# Mutations in a minibinder against a twin-arginine translocation pathway signal protein

The target was a twin-arginine translocation pathway signal protein from Hyphomicrobiales.

Target sequence: MLARRALLTSLAAAVLAGCQTTALTAPPVAIGAVRVDTAPLAAKGQSATAALIKPMLERELASLRTAGGGRGATLQVSVTGLYLTSYAGGQAATLGNDTLESEAVLVGADGREIARYPILAIMSPSFGGAWYRPDVNQRRVEALVGSNAQWIRRAVGG

Starting binder sequence: QISPEFTELIKQHARDIYRASLRQPGTADLALDNLQIIADDFPDNKEIQEVTRELMEEIRRRQ

All structures and binding effects described here came from computation, with no laboratory measurement behind them.

## Design 1: Ile37→Phe + Phe42→Val

In the starting binder, which served as the first baseline, Ile37 on helix 2 lay against target Arg133, and Phe42 in the following loop against target Tyr132. With both mutated, predicted affinity was far lower. The binder could not be placed reliably, so its new contacts were unknown. Crowding near Arg133 or the loss of Tyr132's aromatic partner may have been responsible.

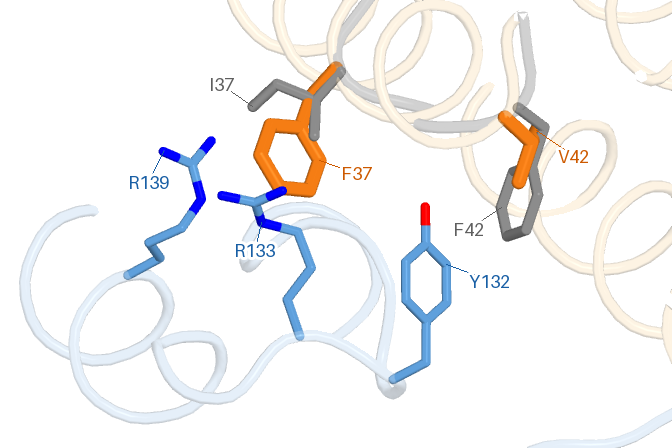
Ile37→Phe + Phe42→Val laid onto the baseline pose, with old side chains gray, new ones orange and target Tyr132, Arg133 and Arg139 blue. In every panel, a dashed line is a polar contact in that particular model; the text goes by what most predictions agree on, which may be fewer bonds.

## Design 2: Phe6→Trp + Asp41→Gln

Binder Phe6 on helix 1 touched target Trp131, while Asp41 on helix 2 hydrogen-bonded to target Tyr132 and formed a salt bridge with Arg133. The design was far inferior by the score, and no dependable complex emerged. Neutral glutamine could not have kept the salt bridge, though the larger ring at position 6 may also have contributed.

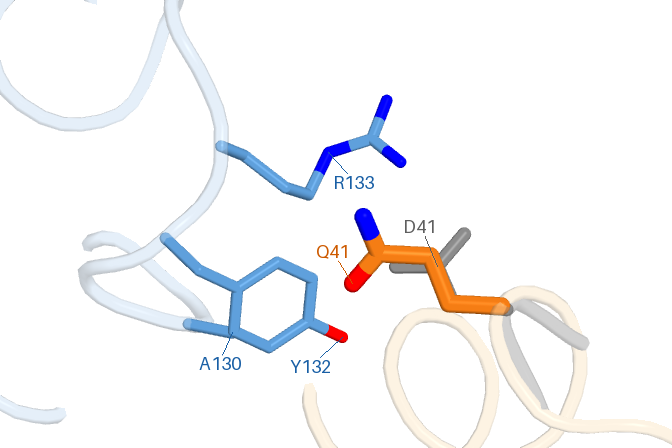
Asp41→Gln laid onto the baseline pose beside target Ala130, Tyr132 and Arg133.

## Design 3: Leu9→Gln + Ile10→Glu

Binder Leu9 and Ile10 both rested on target Trp131, and Ile10 also reached Tyr132. Predicted affinity decreased. The binding pose was uncertain, but polar side chains were probably poor substitutes for hydrocarbon against these rings.

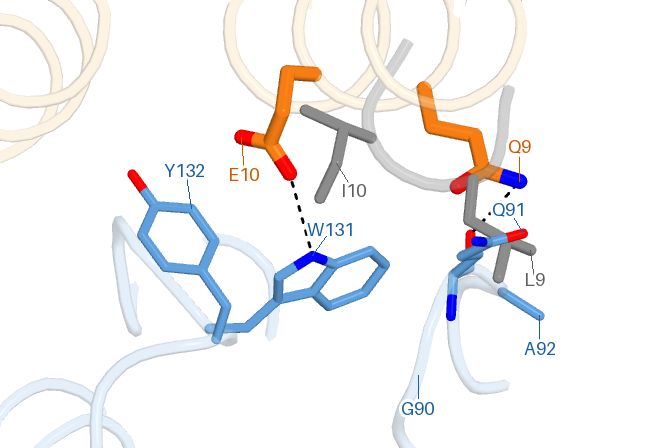
Leu9→Gln + Ile10→Glu near target Gly90, Gln91, Trp131 and Tyr132.

## Design 4: His13→Asn

His13, on the binder's first helix, hydrogen-bonded to target Tyr87 and the Gly129 backbone, and touched Ser126, Gly129 and Trp131. Asparagine gave a much higher predicted affinity, and this design became the baseline.

Asn13 kept the Gly129 bond, gave up Tyr87 and formed hydrogen bonds to target Trp131, including its backbone. Binder Ile17 also gained contact with Gly129. The compact amide apparently fitted this target loop better than the imidazole ring had.

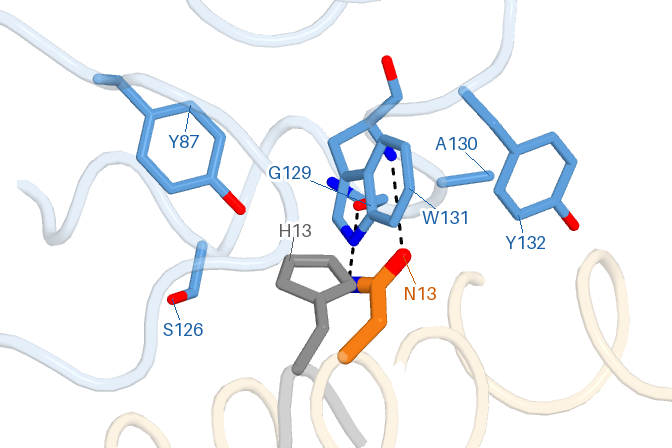
His13→Asn among target Tyr87, Ser126, Gly129 and Trp131.

## Design 5: Leu30→His

Leu30, on the binder's second helix, sat against target Phe127. The histidine design was inferior to the baseline by the score. His30 still touched Phe127, so the cost probably lay in setting a more polar side chain against a nonpolar ring.

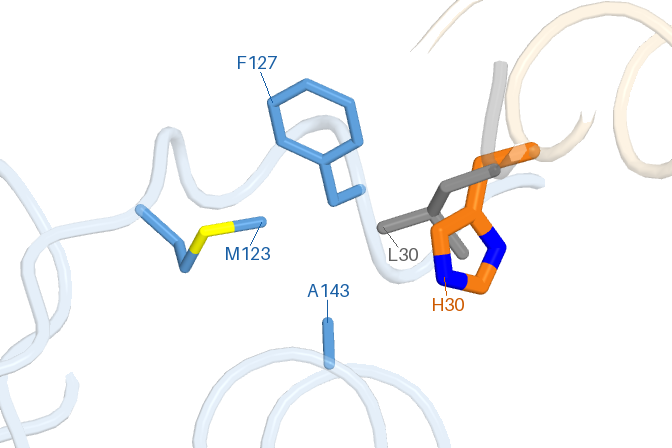
Leu30→His beside target Met123, Phe127 and Ala143.

## Design 6: Thr7→Gln + Asn13→Asp

Binder Thr7 had no consistent target contact, whereas Asn13 hydrogen-bonded to target Gly129 and Trp131. Together these mutations lowered predicted affinity.

Gln7 remained off the interface. Asp13 touched Trp131 but lost the hydrogen bonds, while binder Phe6 gained contact with target Tyr132. Aspartate's lack of an amide donor was a plausible cause, although that mutation was not tested alone.

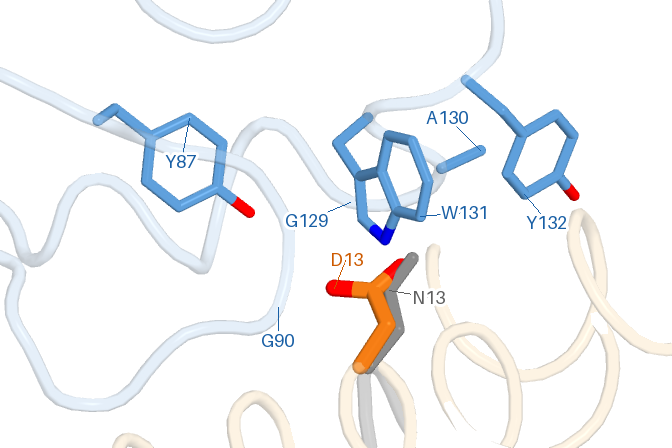
Asn13→Asp with target Tyr87, Gly129, Ala130 and Trp131.

## Design 7: Leu9→Lys + Asn34→Asp

In the baseline, binder Leu9 contacted target Gly90 and Trp131. Binder Asn34 hydrogen-bonded to the target's Phe127 backbone and touched Gly129. Predicted affinity decreased sharply for the pair.

Lys9 only grazed Trp131. Asp34 stayed on Gly129 and formed a salt bridge with target Arg139, but lost the backbone bond. The new charge pair seemingly could not repay the lost packing and hydrogen bonding.

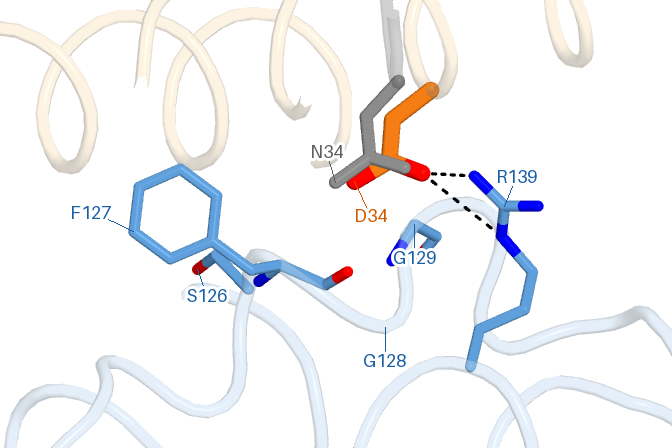
Asn34→Asp near target Phe127, Gly129 and Arg139.

## Design 8: Ser21→Phe

Ser21, late in the binder's first helix, made only glancing contact with target Phe127. Predicted affinity was essentially unchanged by phenylalanine, and the baseline kept serine. Phe21 was just as marginal a neighbor, which suggested that this position was poorly placed to engage the ring.

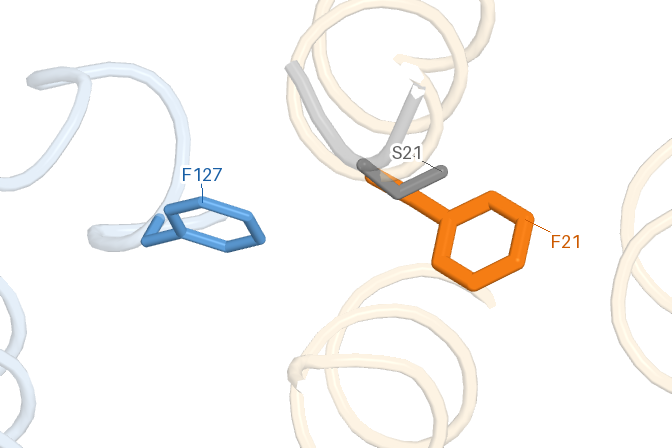
Ser21→Phe and target Phe127.

## Design 9: Leu30→Gln

Glutamine replaced binder Leu30, the aliphatic neighbor of target Phe127. Predicted affinity was lower than the baseline's.

Gln30 maintained the contact. Elsewhere, binder Ile38 picked up target Tyr132, and binder Gln24 lost its hydrogen bond to the target's Ser124 backbone. Taken with histidine, this pointed to a preference for a nonpolar side chain at position 30.

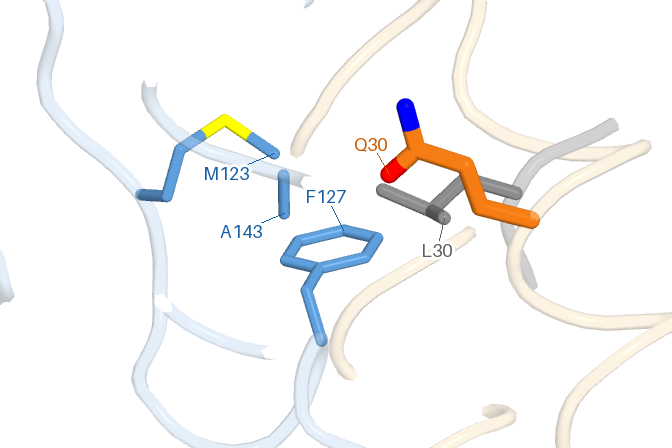
Leu30→Gln beside target Met123, Phe127 and Ala143.

## Design 10: Ala20→Trp + Ser21→Met

Binder Ala20 nestled against target Phe127, which Ser21 merely brushed. This design proved far inferior by the score and yielded no trustworthy pose. Since position 21 had tolerated phenylalanine, a clash from tryptophan in alanine's small space was the likelier explanation.

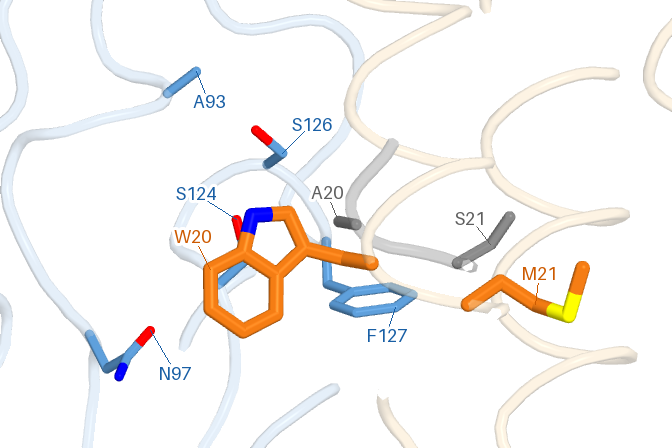
Ala20→Trp + Ser21→Met near target Ser124, Ser126 and Phe127.

## Design 11: Ile38→Val + Phe42→Ala

Binder Ile38 contacted target Ala130, and binder Phe42 contacted target Tyr132. Shortening both greatly decreased predicted affinity.

Val38 only skimmed Tyr132, and Ala42 had no lasting target contact. Binder Asn13 gained a hydrogen bond to target Tyr87 but lost one to Trp131. The smaller side chains probably left this end of the target loop poorly covered.

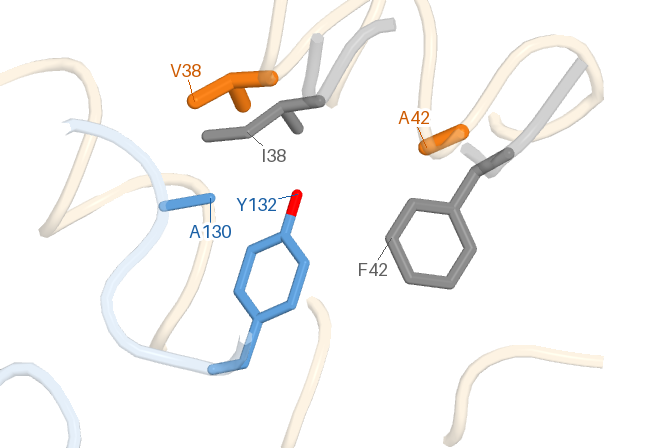
Ile38→Val + Phe42→Ala with target Ala130 and Tyr132.

## Design 12: Asn13→Gln

This mutation added a methylene to binder Asn13, the hydrogen-bonding partner of target Gly129 and Trp131. Predicted affinity was much lower. Gln13 bonded to target Tyr87 and touched Ala130 and Trp131, but its bonds to Gly129 and Trp131 were gone. The longer chain likely carried the amide out of register with the loop backbone.

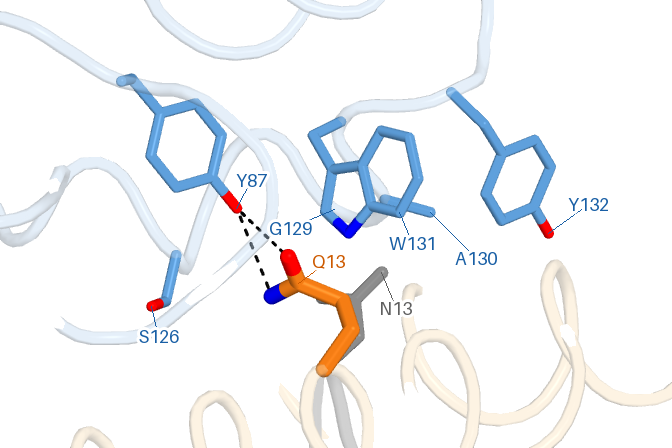
Asn13→Gln among target Tyr87, Gly129, Ala130 and Trp131.

## Design 13: Ile10→Val + Gly26→Asn

Binder Ile10 lay against target Tyr132, while Gly26, in the loop between the first two binder helices, had no regular target contact. Predicted affinity increased, and both mutations joined Asn13 in the baseline.

Val10 still touched Tyr132, and binder Phe6 and Ile38 now reached it too. Asn26 lightly brushed target Gln150 and Arg154. The smaller valine may have let its neighbors close around the tyrosine, but the effects of the two mutations could not be separated.

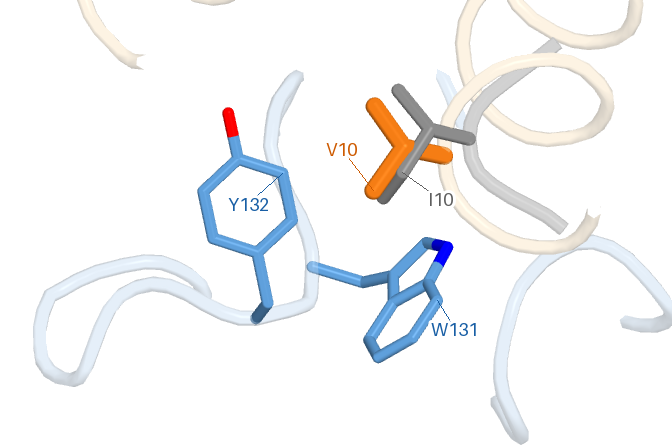
Ile10→Val beside target Trp131 and Tyr132.

## Design 14: Phe6→Thr

Binder Phe6 now spanned target Trp131 and Tyr132. With threonine there, the design was inferior by the score. Thr6 made no stable target contact, and binder Ile38 lost Tyr132. Threonine was presumably too short to cover the aromatic pair.

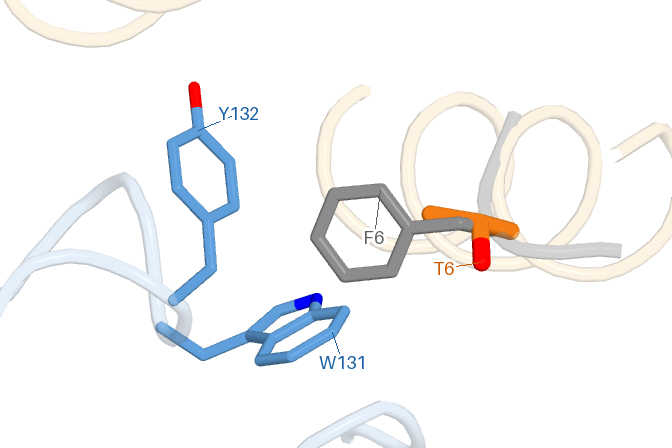
Phe6→Thr with target Trp131 and Tyr132.

## Design 15: Gln24→Asn + Asn26→Asp

From the binder loop, Gln24 hydrogen-bonded to the backbone of target Ile122 and Ser124 and touched Met123 and Phe127. Binder Asn26 grazed target Gln150 and Arg154. A large decrease in predicted affinity followed these mutations.

Asn24 no longer held the target, and binder Ile38 lost target Ala130 and Tyr132, although Asp26 formed a salt bridge with Arg154. The shorter amide probably could not reach the target backbone, and again a new salt bridge did not compensate.

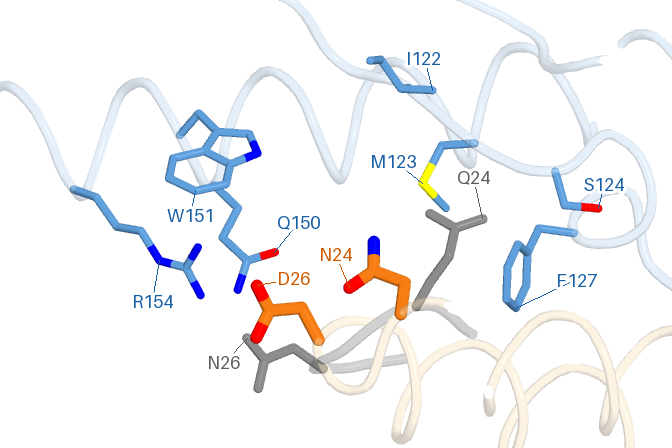
Gln24→Asn + Asn26→Asp near target Ile122, Met123, Ser124 and Arg154.

## Design 16: Val10→Phe

Binder Val10 rested against target Tyr132. Phenylalanine made the design far inferior by the score. Phe10 touched both target Trp131 and Tyr132, but binder Phe6 lost both, suggesting that the new ring displaced its neighbor instead of adding to the interface.

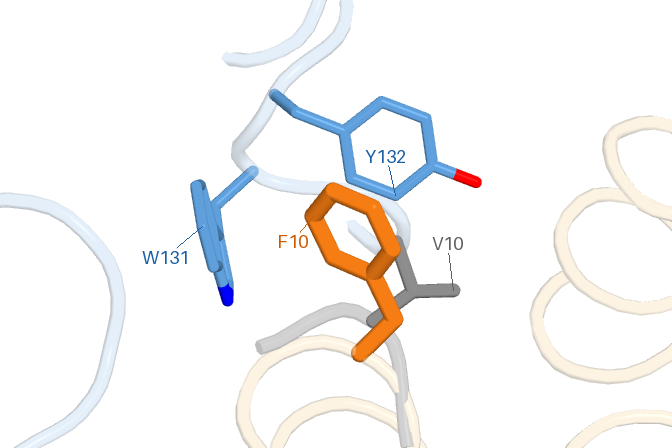
Val10→Phe beside target Trp131 and Tyr132.

## Design 17: Asn13→Gln

Glutamine again replaced binder Asn13, which still hydrogen-bonded to target Gly129 and Trp131 in the baseline carrying Val10 and Asn26. Predicted affinity was lower.

Gln13 once more traded those bonds for one to target Tyr87 while touching Ala130 and Trp131. Binder Gln24 also lost target Met123, and binder Ile38 lost target Tyr132. The repeat supported the idea that amide reach mattered here.

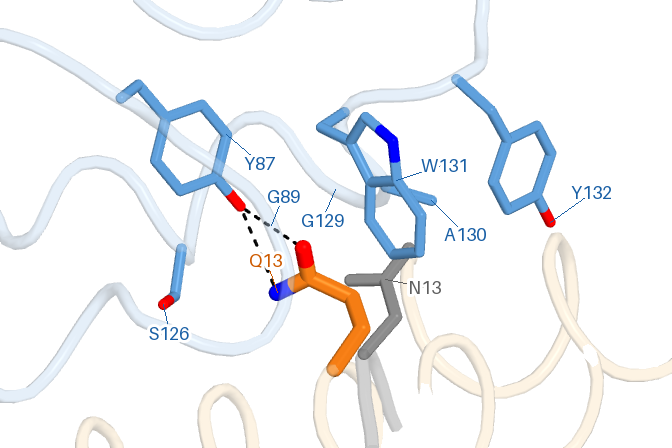
Asn13→Gln with target Tyr87, Gly89, Gly129 and Trp131.

## Design 18: Arg23→Glu + Ile38→Leu

Binder Arg23 made faint contact with target Ala93 and Ser124, and binder Ile38 lay against target Ala130 and Tyr132. The design was superior by the score and became the baseline.

Glu23 had no persistent target contact, and Leu38 kept isoleucine's partners. Binder Val10 shifted from target Tyr132 to Trp131, and binder Gln12 gained target Gly90. Binder Asn13 exchanged its Trp131 hydrogen bonds for one to target Tyr87, retaining the Gly129 bond. Subtle repacking may have helped, but the contacts did not clearly explain the gain or assign it to either mutation.

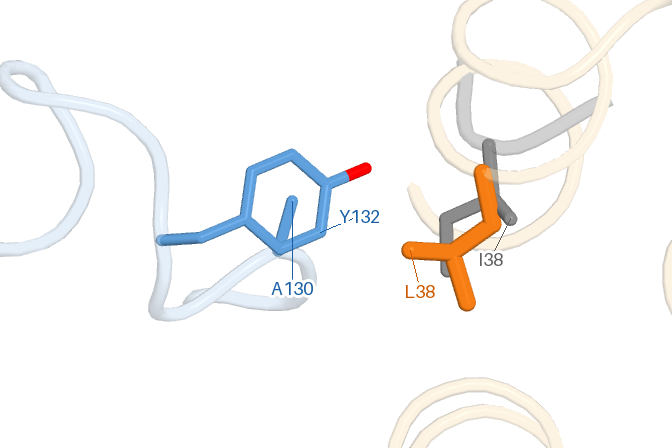
Ile38→Leu beside target Ala130 and Tyr132.

## Ile10→Val + His13→Asn + Arg23→Glu + Gly26→Asn + Ile38→Leu

Design 18 was the best overall, with a confidently modelled interface and far higher predicted affinity than the starting binder.

Final binder sequence: QISPEFTELVKQNARDIYRASLEQPNTADLALDNLQILADDFPDNKEIQEVTRELMEEIRRRQ

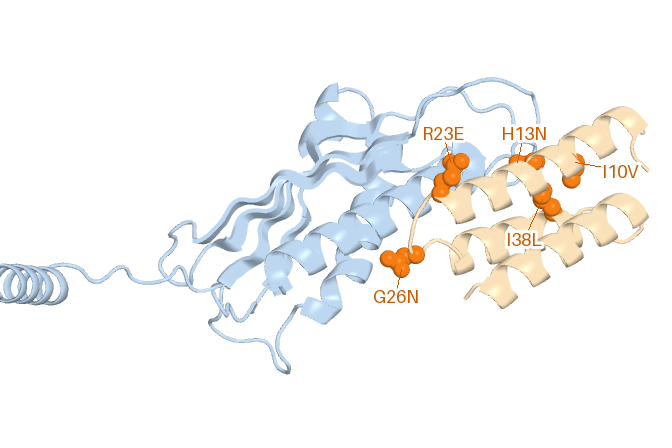
The final complex, with the target pale blue, the binder pale orange and side chains that differed from the start as orange spheres.

## What the predictions favored for this target

The predictions favored closely fitted nonpolar cover for the target's aromatic residues. Binder Phe6, Leu9, Val10, Leu38 and Phe42 surrounded target Trp131 and Tyr132, with rings at positions 6 and 42 and a compact aliphatic group at 10. Against target Phe127, they favored a small residue at binder position 20 and leucine over polar alternatives at 30.

They also favored amides of suitable length facing the target backbone: binder Asn13 to Gly129, Gln24 to Ile122 and Ser124, and Asn34 to Phe127. Binder Asp41 supplied an acid for target Tyr132 and Arg133, with binder Ile37 lying against that arginine. Single mutations supported the preferences at positions 6, 10, 13 and 30, while the others rested on paired mutations and modelled contacts.

By these predictions, the changes to avoid were added bulk at binder positions 10 and 20, trimmed or polar replacements in the nonpolar cover, altered amide length at 13 and 24, and salt bridges gained at the expense of backbone hydrogen bonds.